# Tuning a minibinder for an SLH domain-containing protein

The target is an SLH domain-containing protein from Bacillota.

Target sequence: MLKALKRKALCWLVLTLALLEAAVPARADDAVLGRVGAGETPAPKEAHWAWAPAKALLDAGIGGAELRAALESETGLNRAITPLEWNAYVARAVGEEPGAGETGGRRYWLYAYTADEAGGGRSVVSRGYAAAGLAKIGNMYGFISGSGGALEHLRRFKDWGWLEEKGYAGPCEEMAAAGILTGYPDGTLRPEAPLTRGEAAALLKGWFEYWEKLQGKKRGRH

Starting binder sequence: SENEELNEEMEEVGYRILFVLRMKIDEKVEQDPDNEEEQEEIFKEISEKVEKLIKLFKDEEGDPKEIAEKIEQTVKDIISLVKELSELLQ

Structure prediction before any mutation:
């Protein structure tokens, strides 16, 4: 009885979504990786490409001790971010405590979308999961805009199919269309790869800047 | 499990609906800001109903008959609110 009603409810909402998506206009967006990595503070000569976004997160109080240490090492920005560390960055960016929603409750989605990939217990965060999670969180805060539809931005990449298999394609399409998620020169997204701290910083900075841009626009300029 | 999959699918679809609606509102307001306040109020109501629906799907402690009735009403509310918002987005 309840399970059958759940299936019926899901079918109605899938139909509602399909009708909404049928009218979504095509979006032309050719953003490159460098756009997300642009920092406010000039990077030292020969610094890691993600130095500027990592420094920006630290200056904003979003990064922690691990990110600070990564800026001081030759390889720290290339090391994989842990699920709890990633959750902490995203939580702080949206004004929540790290671990909010771990035991359920009002912010269950924050933990579910940052630290609970494949039911939890992972030591790394995949790039695809992180991007999809940010898109879902941005949607909850009302600032992500873009188009899903035919997945035109994702389909340009050789390895986009992994995202579809995981159910991440729709959210990641919007991130790609907005220029927040970008690919590599060899035509791949590498969505299954562990997210590095440098990539995490660039991804989150681009996402947060997009949020700030849209908030300024919605408040109006008197 | 099948129940866990239903819960996850509902959550994904629910948030996807909010995502598409946010995108459409932003595009409409850029062209024509006249109804922005009403669009935002309806969007907020839809968001609250989606959150409620997700919680109802995951509720394992309540009376199944009462949960089922609340799910049905919440879905009807969402559909009605989406229709209302869509008229403003034309």
């Amino acid at each position: 009885m309840l399970k059958a009603l759940k299936r019926k409810a899901l079918c109605w909402l899938v139909l509602t979504l399909a009708l909404l998506e049928a009218a979504v206009p095509a979006r032309a967006d050719d953003a490159v990786l460098g756009r997300v990595g642009a920092g406010e503070t000039p990077a030292p000569k020969e610094a890691h490409w993600a130095w500027a976004p990592a420094k920006a997160l630290l200056d904003a109080g979003i990064g922690g001790a691990e990110l600070r240490a990564a800026l001081e090492s030759e390889t720290g920005l290339n090391r994989a971010i842990t699920p709890l560390e990633w959750n902490a960055y995203v939580a702080r960016a949206v004004g929540e405590e790290p671990g909010a929603g771990e035991t359920g409750g009002r912010r269950y989605w924050l933990y579910a979308y940052t630290a609970d990939e494949a039911g939890g217990g992972r030591s790394v965060v995949s790039r695809g999961y992180a991007a999809a999670g940010l898109a879902k969180i941005g949607n909850m805060y009302g600032f992500i805009s873009g188009s899903g539809g035919a997945l035109e931005h994702l389909r340009r990449f050789k390895d986009w199919g992994w995202l579809e298999e995981k159910g991440y394609a729709g959210p990641c399409e919007e991130m790609a269309a907005a220029g927040i998620l970008t690919g590599y020169p060899d035509g791949t997204l590498r969505p299954e790869a562990p997210l590095t701290r440098g990539e995490a910083a660039a991804l989150l900075k681009g996402w947060f800047e997009y949020w700030e841009k849209l908030q300024g626009k919605k408040r109006g300029r008197h | 499990s099948e129940n866990e999959e239903l819960n996850e699918e509902m959550e994904e679809v629910g948030y996807r609906i909010l995502f598409v609606l946010r995108m459409k509102i932003d595009e409409k307001v850029e062209q024509d800001p006249d109804n922005e306040e009403e669009q935002e109020e309806i969007f907020k109501e839809i968001s609250e109903k989606v959150e409620k629906l997700i919680k109802l799907f995951k509720d394992e402690e309540g009376d199944p008959k009462e949960i089922a009735e609340k799910i049905e009403q919440t879905v009807k509310d969402i559909i009605s609110l989406v229709k209302e918002l869509s008229e403003l987005l034309q």

All structures and binding effects here are computed estimates that only experiments could confirm.

1. Glu12Val, in the binder's first helix, is predicted to leave binding about unchanged from the parent, the best design so far. Glu12 has no stable contact, and valine only grazes target Ser147 and Gly148. Elsewhere, binder Arg16 loses its salt bridge to target Glu21. The starting design remains the parent.

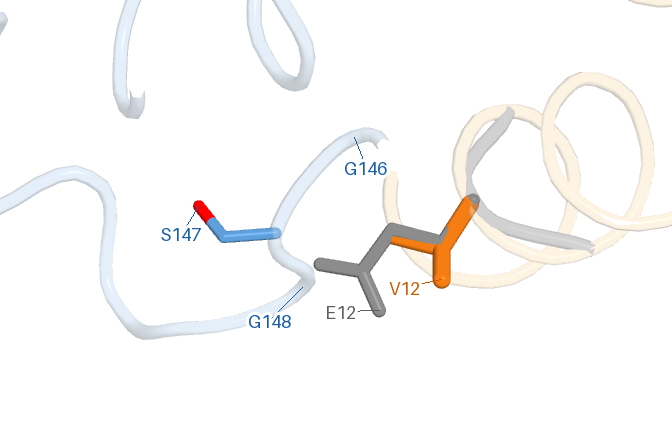
Glu12Val near target Gly146, Ser147 and Gly148, with the old side chain gray, the new one orange and target residues blue. These views use one predicted model apiece and draw its polar contacts as dashes; the text follows the consensus of the predictions, so the two can differ.

2. With Phe57Tyr, in the second helix, predicted binding comes out stronger. Both rings rest against target Lys6, but tyrosine adds hydrogen bonds to the backbone of target Lys6 and Leu10 as the binder repositions. These bonds plausibly outweigh the lost packing on target Ala9. The mutation is kept.

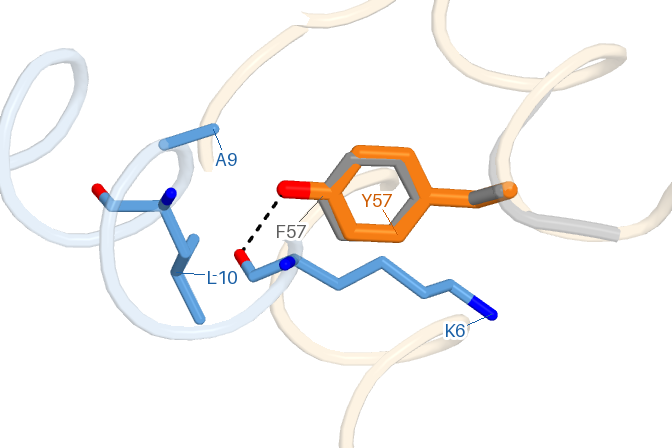
Phe57Tyr with target Lys6, Ala9 and Leu10.

3. Val20Thr, in the first helix, is expected to make the binder hold the target less tightly. Both side chains touch target Leu20, though the pose changes. Replacing a methyl with a hydroxyl may cost something when its only partner is a hydrocarbon. The parent stays.

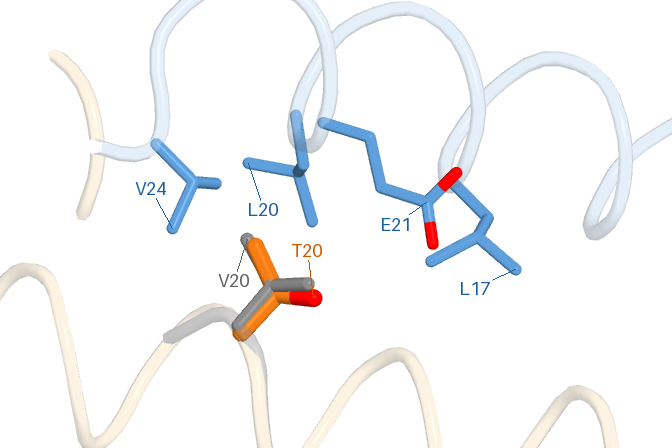
Val20Thr with target Leu17, Leu20, Glu21 and Val24.

4. Glu12Val + Glu27Leu + Glu51His is predicted to give a better binder. None of these glutamates has a stable contact in the parent. In the new pose, Val12 meets target Ser147, Leu27 nestles against target Pro25, Tyr108 and Trp109, and His51, in the second helix, hydrogen-bonds to target Glu164. Binder Tyr15, Arg16 and Phe19 also gain contacts. Leucine suits those nonpolar rings, but the credit cannot be divided, and all three mutations go forward.

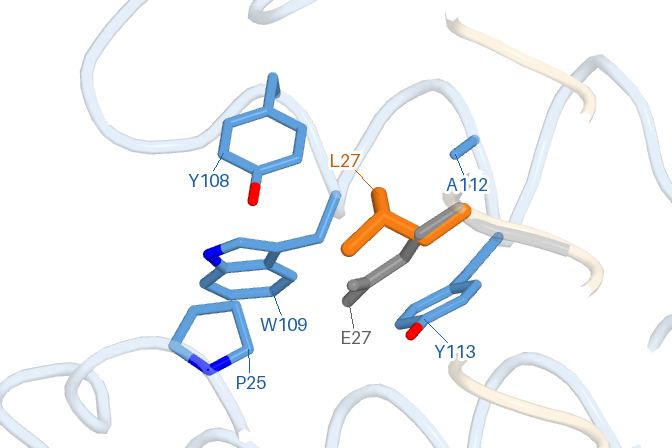
Glu27Leu with target Pro25, Tyr108, Trp109 and Tyr113.

5. With Tyr15Val + Phe19Asp + Met23Ser, computed binding is weaker. The original first-helix side chains cover a broad patch: Tyr15 on target Leu151 and Ala169, Phe19 on target Lys136, Asn139 and Pro171, and Met23 on target Tyr113, Lys136 and Met140. In the altered pose, Val15 and Ser23 have no lasting partner, and Asp19 lies against target Phe208. Losing so much nonpolar surface is a likely cause, and the set is dropped.

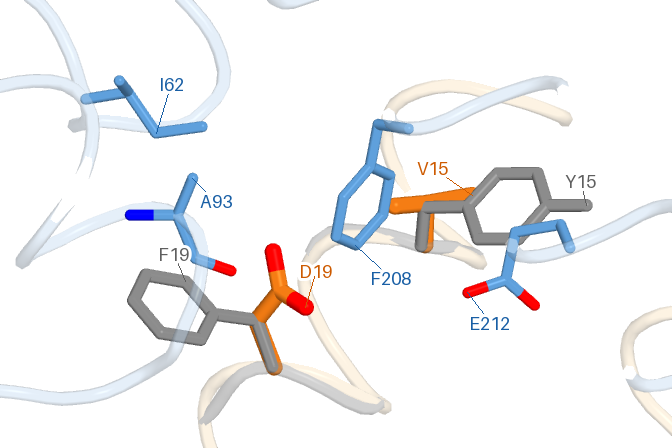
Phe19Asp and Tyr15Val, with target Ile62, Ala93, Phe208 and Glu212.

6. Glu9Arg, in the first helix, should bind less tightly, according to the prediction. Arginine still touches target Leu10, but the binder moves, and its Tyr15, Arg16 and Phe19 lose contacts. A negative charge may be better suited to this target helix, which carries Lys6 and Arg7. Glu9 stays.

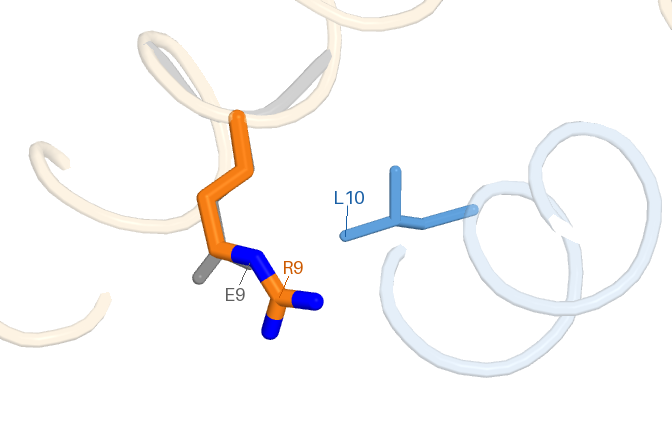
Glu9Arg with target Leu10.

7. Against the parent, Met10Ser is predicted to make a poorer binder. Methionine reaches from the first helix to target Leu13, whereas serine just brushes target Leu10. The short, polar side chain probably leaves a gap in the hydrophobic contact between the helices. Met10 is retained.

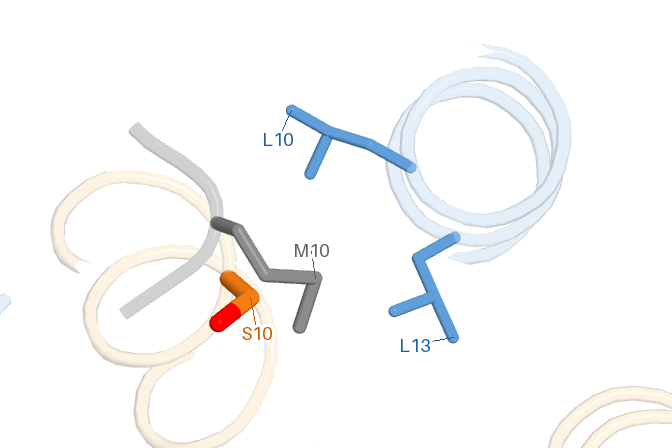
Met10Ser with target Leu10 and Leu13.

8. With Glu30Ala, modelled binding becomes much stronger. The glutamate, toward the end of the first helix, sits close to target Asp116, pairing two negative charges. Alanine fits against target Tyr108, Ala112 and Asp116, and its backbone hydrogen-bonds to that tyrosine. Relief of repulsion and a closer fit likely explain the gain. This design becomes the parent.

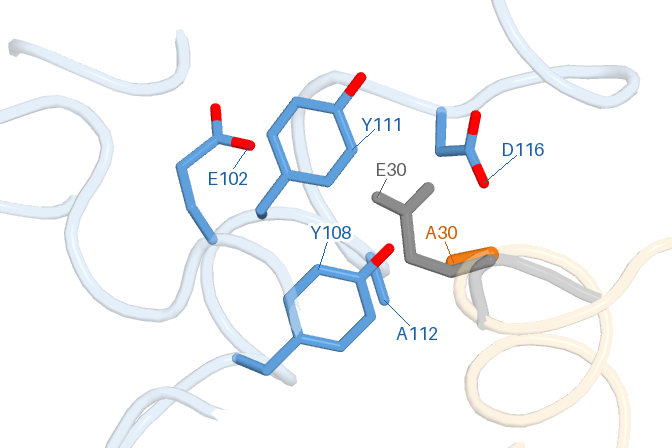
Glu30Ala with target Tyr108, Ala112 and Asp116.

9. Met23Glu is expected to loosen binding greatly. Methionine lies among target Tyr113, Lys136, Asn139 and Met140, and its backbone hydrogen-bonds to the tyrosine. Glutamate keeps none of this, and the binder shifts. Despite the lysine, this site seems to need a long nonpolar side chain, consistent with serine's loss of contact in round 5. The mutation is discarded.

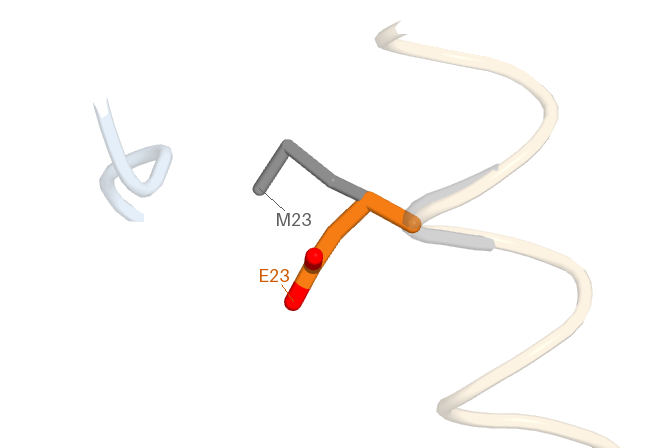
Met23Glu, with no target residue near enough to draw.

10. Phe19Met is predicted to produce a far poorer binder. The ring is surrounded by target Ala135, Lys136, Asn139, Ser145, Gly146 and Pro171. Methionine ends up elsewhere in a changed pose, skimming target Tyr141, Phe143, Trp211 and Gln215, and binder Met23 loses contacts too. Hydrophobicity alone appears insufficient without the ring's flat, rigid shape. Phe19 stays.

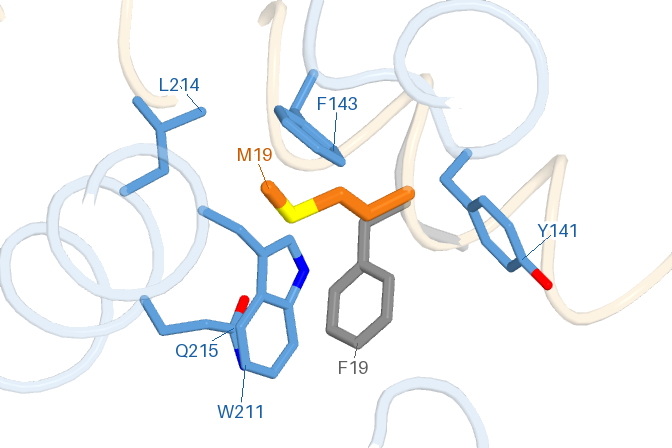
Phe19Met with target Tyr141, Phe143, Trp211 and Gln215.

11. With Gln31Lys, in the first helix, predicted binding is stronger. Both side chains lie against target Tyr108, so the contacts do not explain the gain. A positive charge can interact favorably with an aromatic ring, but that is conjecture here. Lys31 joins the parent.

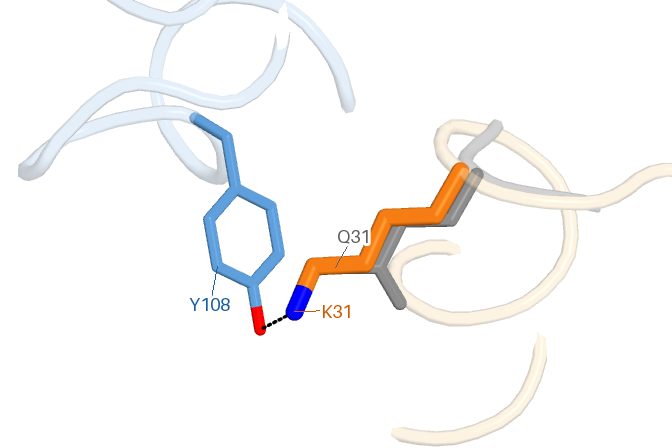
Gln31Lys with target Tyr108.

12. Val82Thr, in the third helix, is computed to bind far less tightly. Both residues contact target Thr16 and Leu20, so no lost partner accounts for the drop. The two are similar in shape, which suggests a penalty for burying threonine's hydroxyl. Val82 is retained.

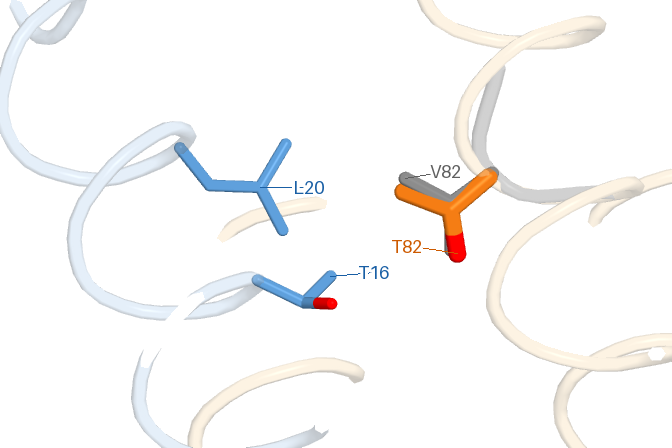
Val82Thr with target Thr16 and Leu20.

13. Against the parent, Glu9Gln is predicted to yield a poorer binder. Glutamine preserves the contact with target Leu10 and roughly the same shape, but has no charge. Together with round 6, this suggests that the negative charge matters, although Glu9 shows no salt bridge. The parent is unchanged.

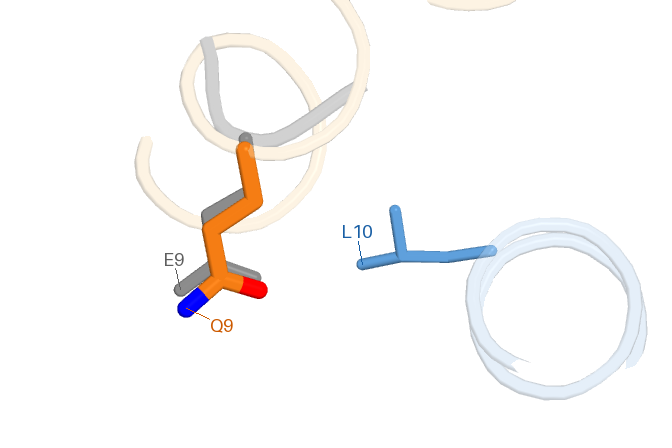
Glu9Gln with target Leu10.

14. With Val20Thr + Lys24Leu + Ser47Asn, computed binding comes out stronger. Thr20 touches target Glu21 as well as Leu20. Leu24 trades lysine's hydrogen bonds to the backbone of target Leu20 and Ala23 for nonpolar contact with target Ala23 and Val24. In the second helix, where Ser47 had no stable partner, asparagine hydrogen-bonds to the backbone of target Glu164 and Glu165. Val20Thr alone was unfavorable in round 3, so its companions may outweigh it, or its setting may have changed. All three are kept.

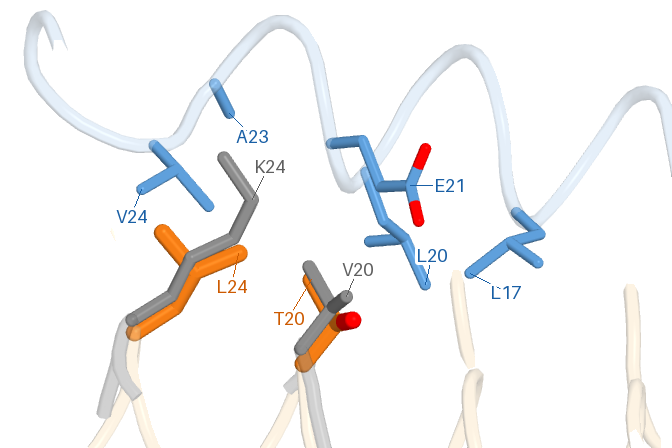
Lys24Leu and Val20Thr with target Leu20, Glu21, Ala23 and Val24.

15. Glu2Trp, at the start of the first helix, is expected to bind about as tightly as the parent. Salt bridges to target Lys3 and Arg7 give way to a ring resting on that lysine. The two kinds of contact may be worth about the same here. Glu2 stays.

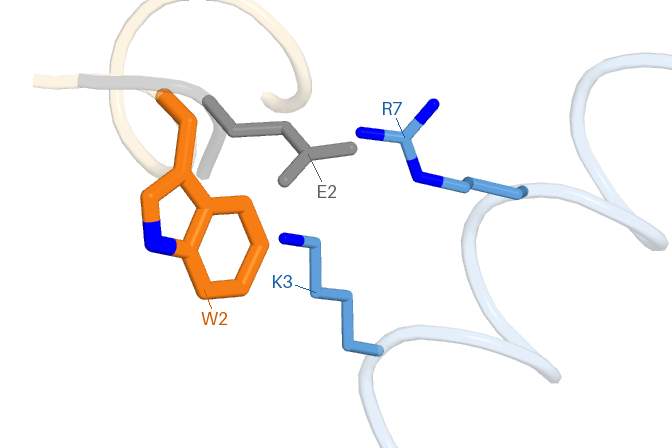
Glu2Trp with target Lys3 and Arg7.

16. Phe19Tyr is predicted to make a poorer binder. Tyrosine hydrogen-bonds to the backbone of target Ala135 and touches target Gly146, Gly170 and Pro171, but gives up phenylalanine's packing on target Lys136, Asn139 and Tyr168. Accommodating the hydroxyl may displace the ring, so the change that helped at binder position 57 does not transfer. Phe19 is retained.

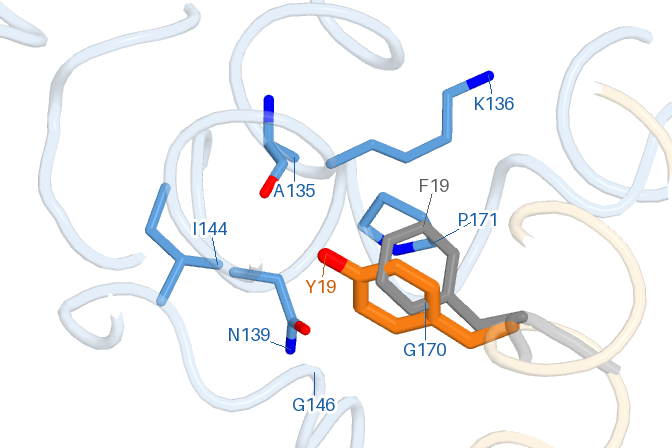
Phe19Tyr with target Ala135, Lys136, Asn139 and Pro171.

17. With Glu11Ile + Pro64Asp + Val75Tyr, predicted binding is about equal to the parent's. Ile11 touches target Gly149, as glutamate does. In the third helix, Asp64 sits more firmly on target Leu2 than proline, and Tyr75 extends valine's contact with target Ala9 to Trp12. The added contact brings no clear benefit, though opposing effects could cancel. The set is not adopted.

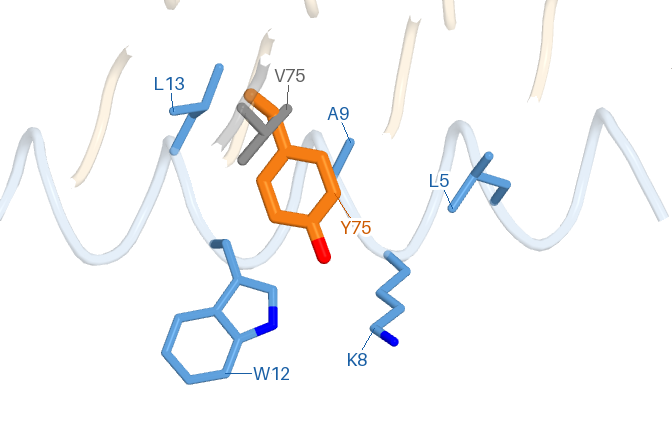
Val75Tyr with target Leu5, Ala9, Trp12 and Leu13.

The best design comes from round 14 and carries Glu12Val + Val20Thr + Lys24Leu + Glu27Leu + Glu30Ala + Gln31Lys + Ser47Asn + Glu51His + Phe57Tyr. It is predicted to bind far better than the starting design, with a confidently modelled interface.

Final binder sequence: SENEELNEEMEVVGYRILFTLRMLIDLKVAKDPDNEEEQEEIFKEINEKVHKLIKLYKDEEGDPKEIAEKIEQTVKDIISLVKELSELLQ

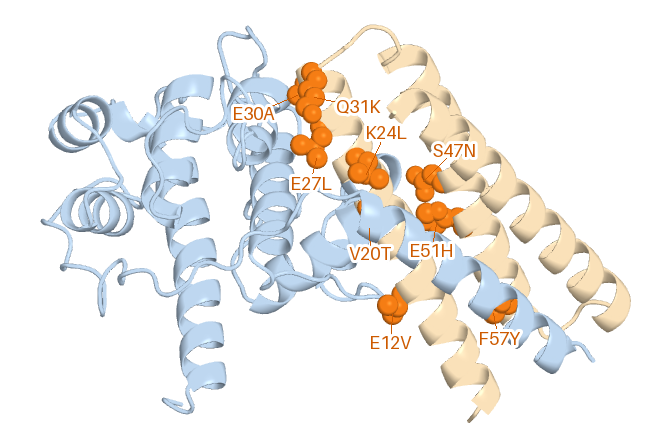
The final complex, with the target pale blue, the binder pale orange and side chains that differ from the start as orange spheres.

The predictions favor a binder that covers two regions of this target. Along the target's N-terminal helix, they favor nonpolar side chains at binder positions 10 and 82, against target Leu13 and Leu20, along with a negative charge at binder position 9 and a hydrogen-bonding tyrosine at 57. On the surface around target Tyr113, Lys136 and Pro171, they favor phenylalanine at binder position 19 and methionine at 23. Beside target Tyr108 and Asp116, they favor a small, uncharged residue at binder position 30 and lysine at 31.

Binder Leu24 and Leu27 on nonpolar patches, and Asn47 and His51 as hydrogen-bond partners for target Glu164, also suit the model, but are supported only in combination. The predictions argue against a negative charge facing target Asp116, polar replacements at binder positions 10, 23 and 82, and even conservative substitutions for binder Phe19.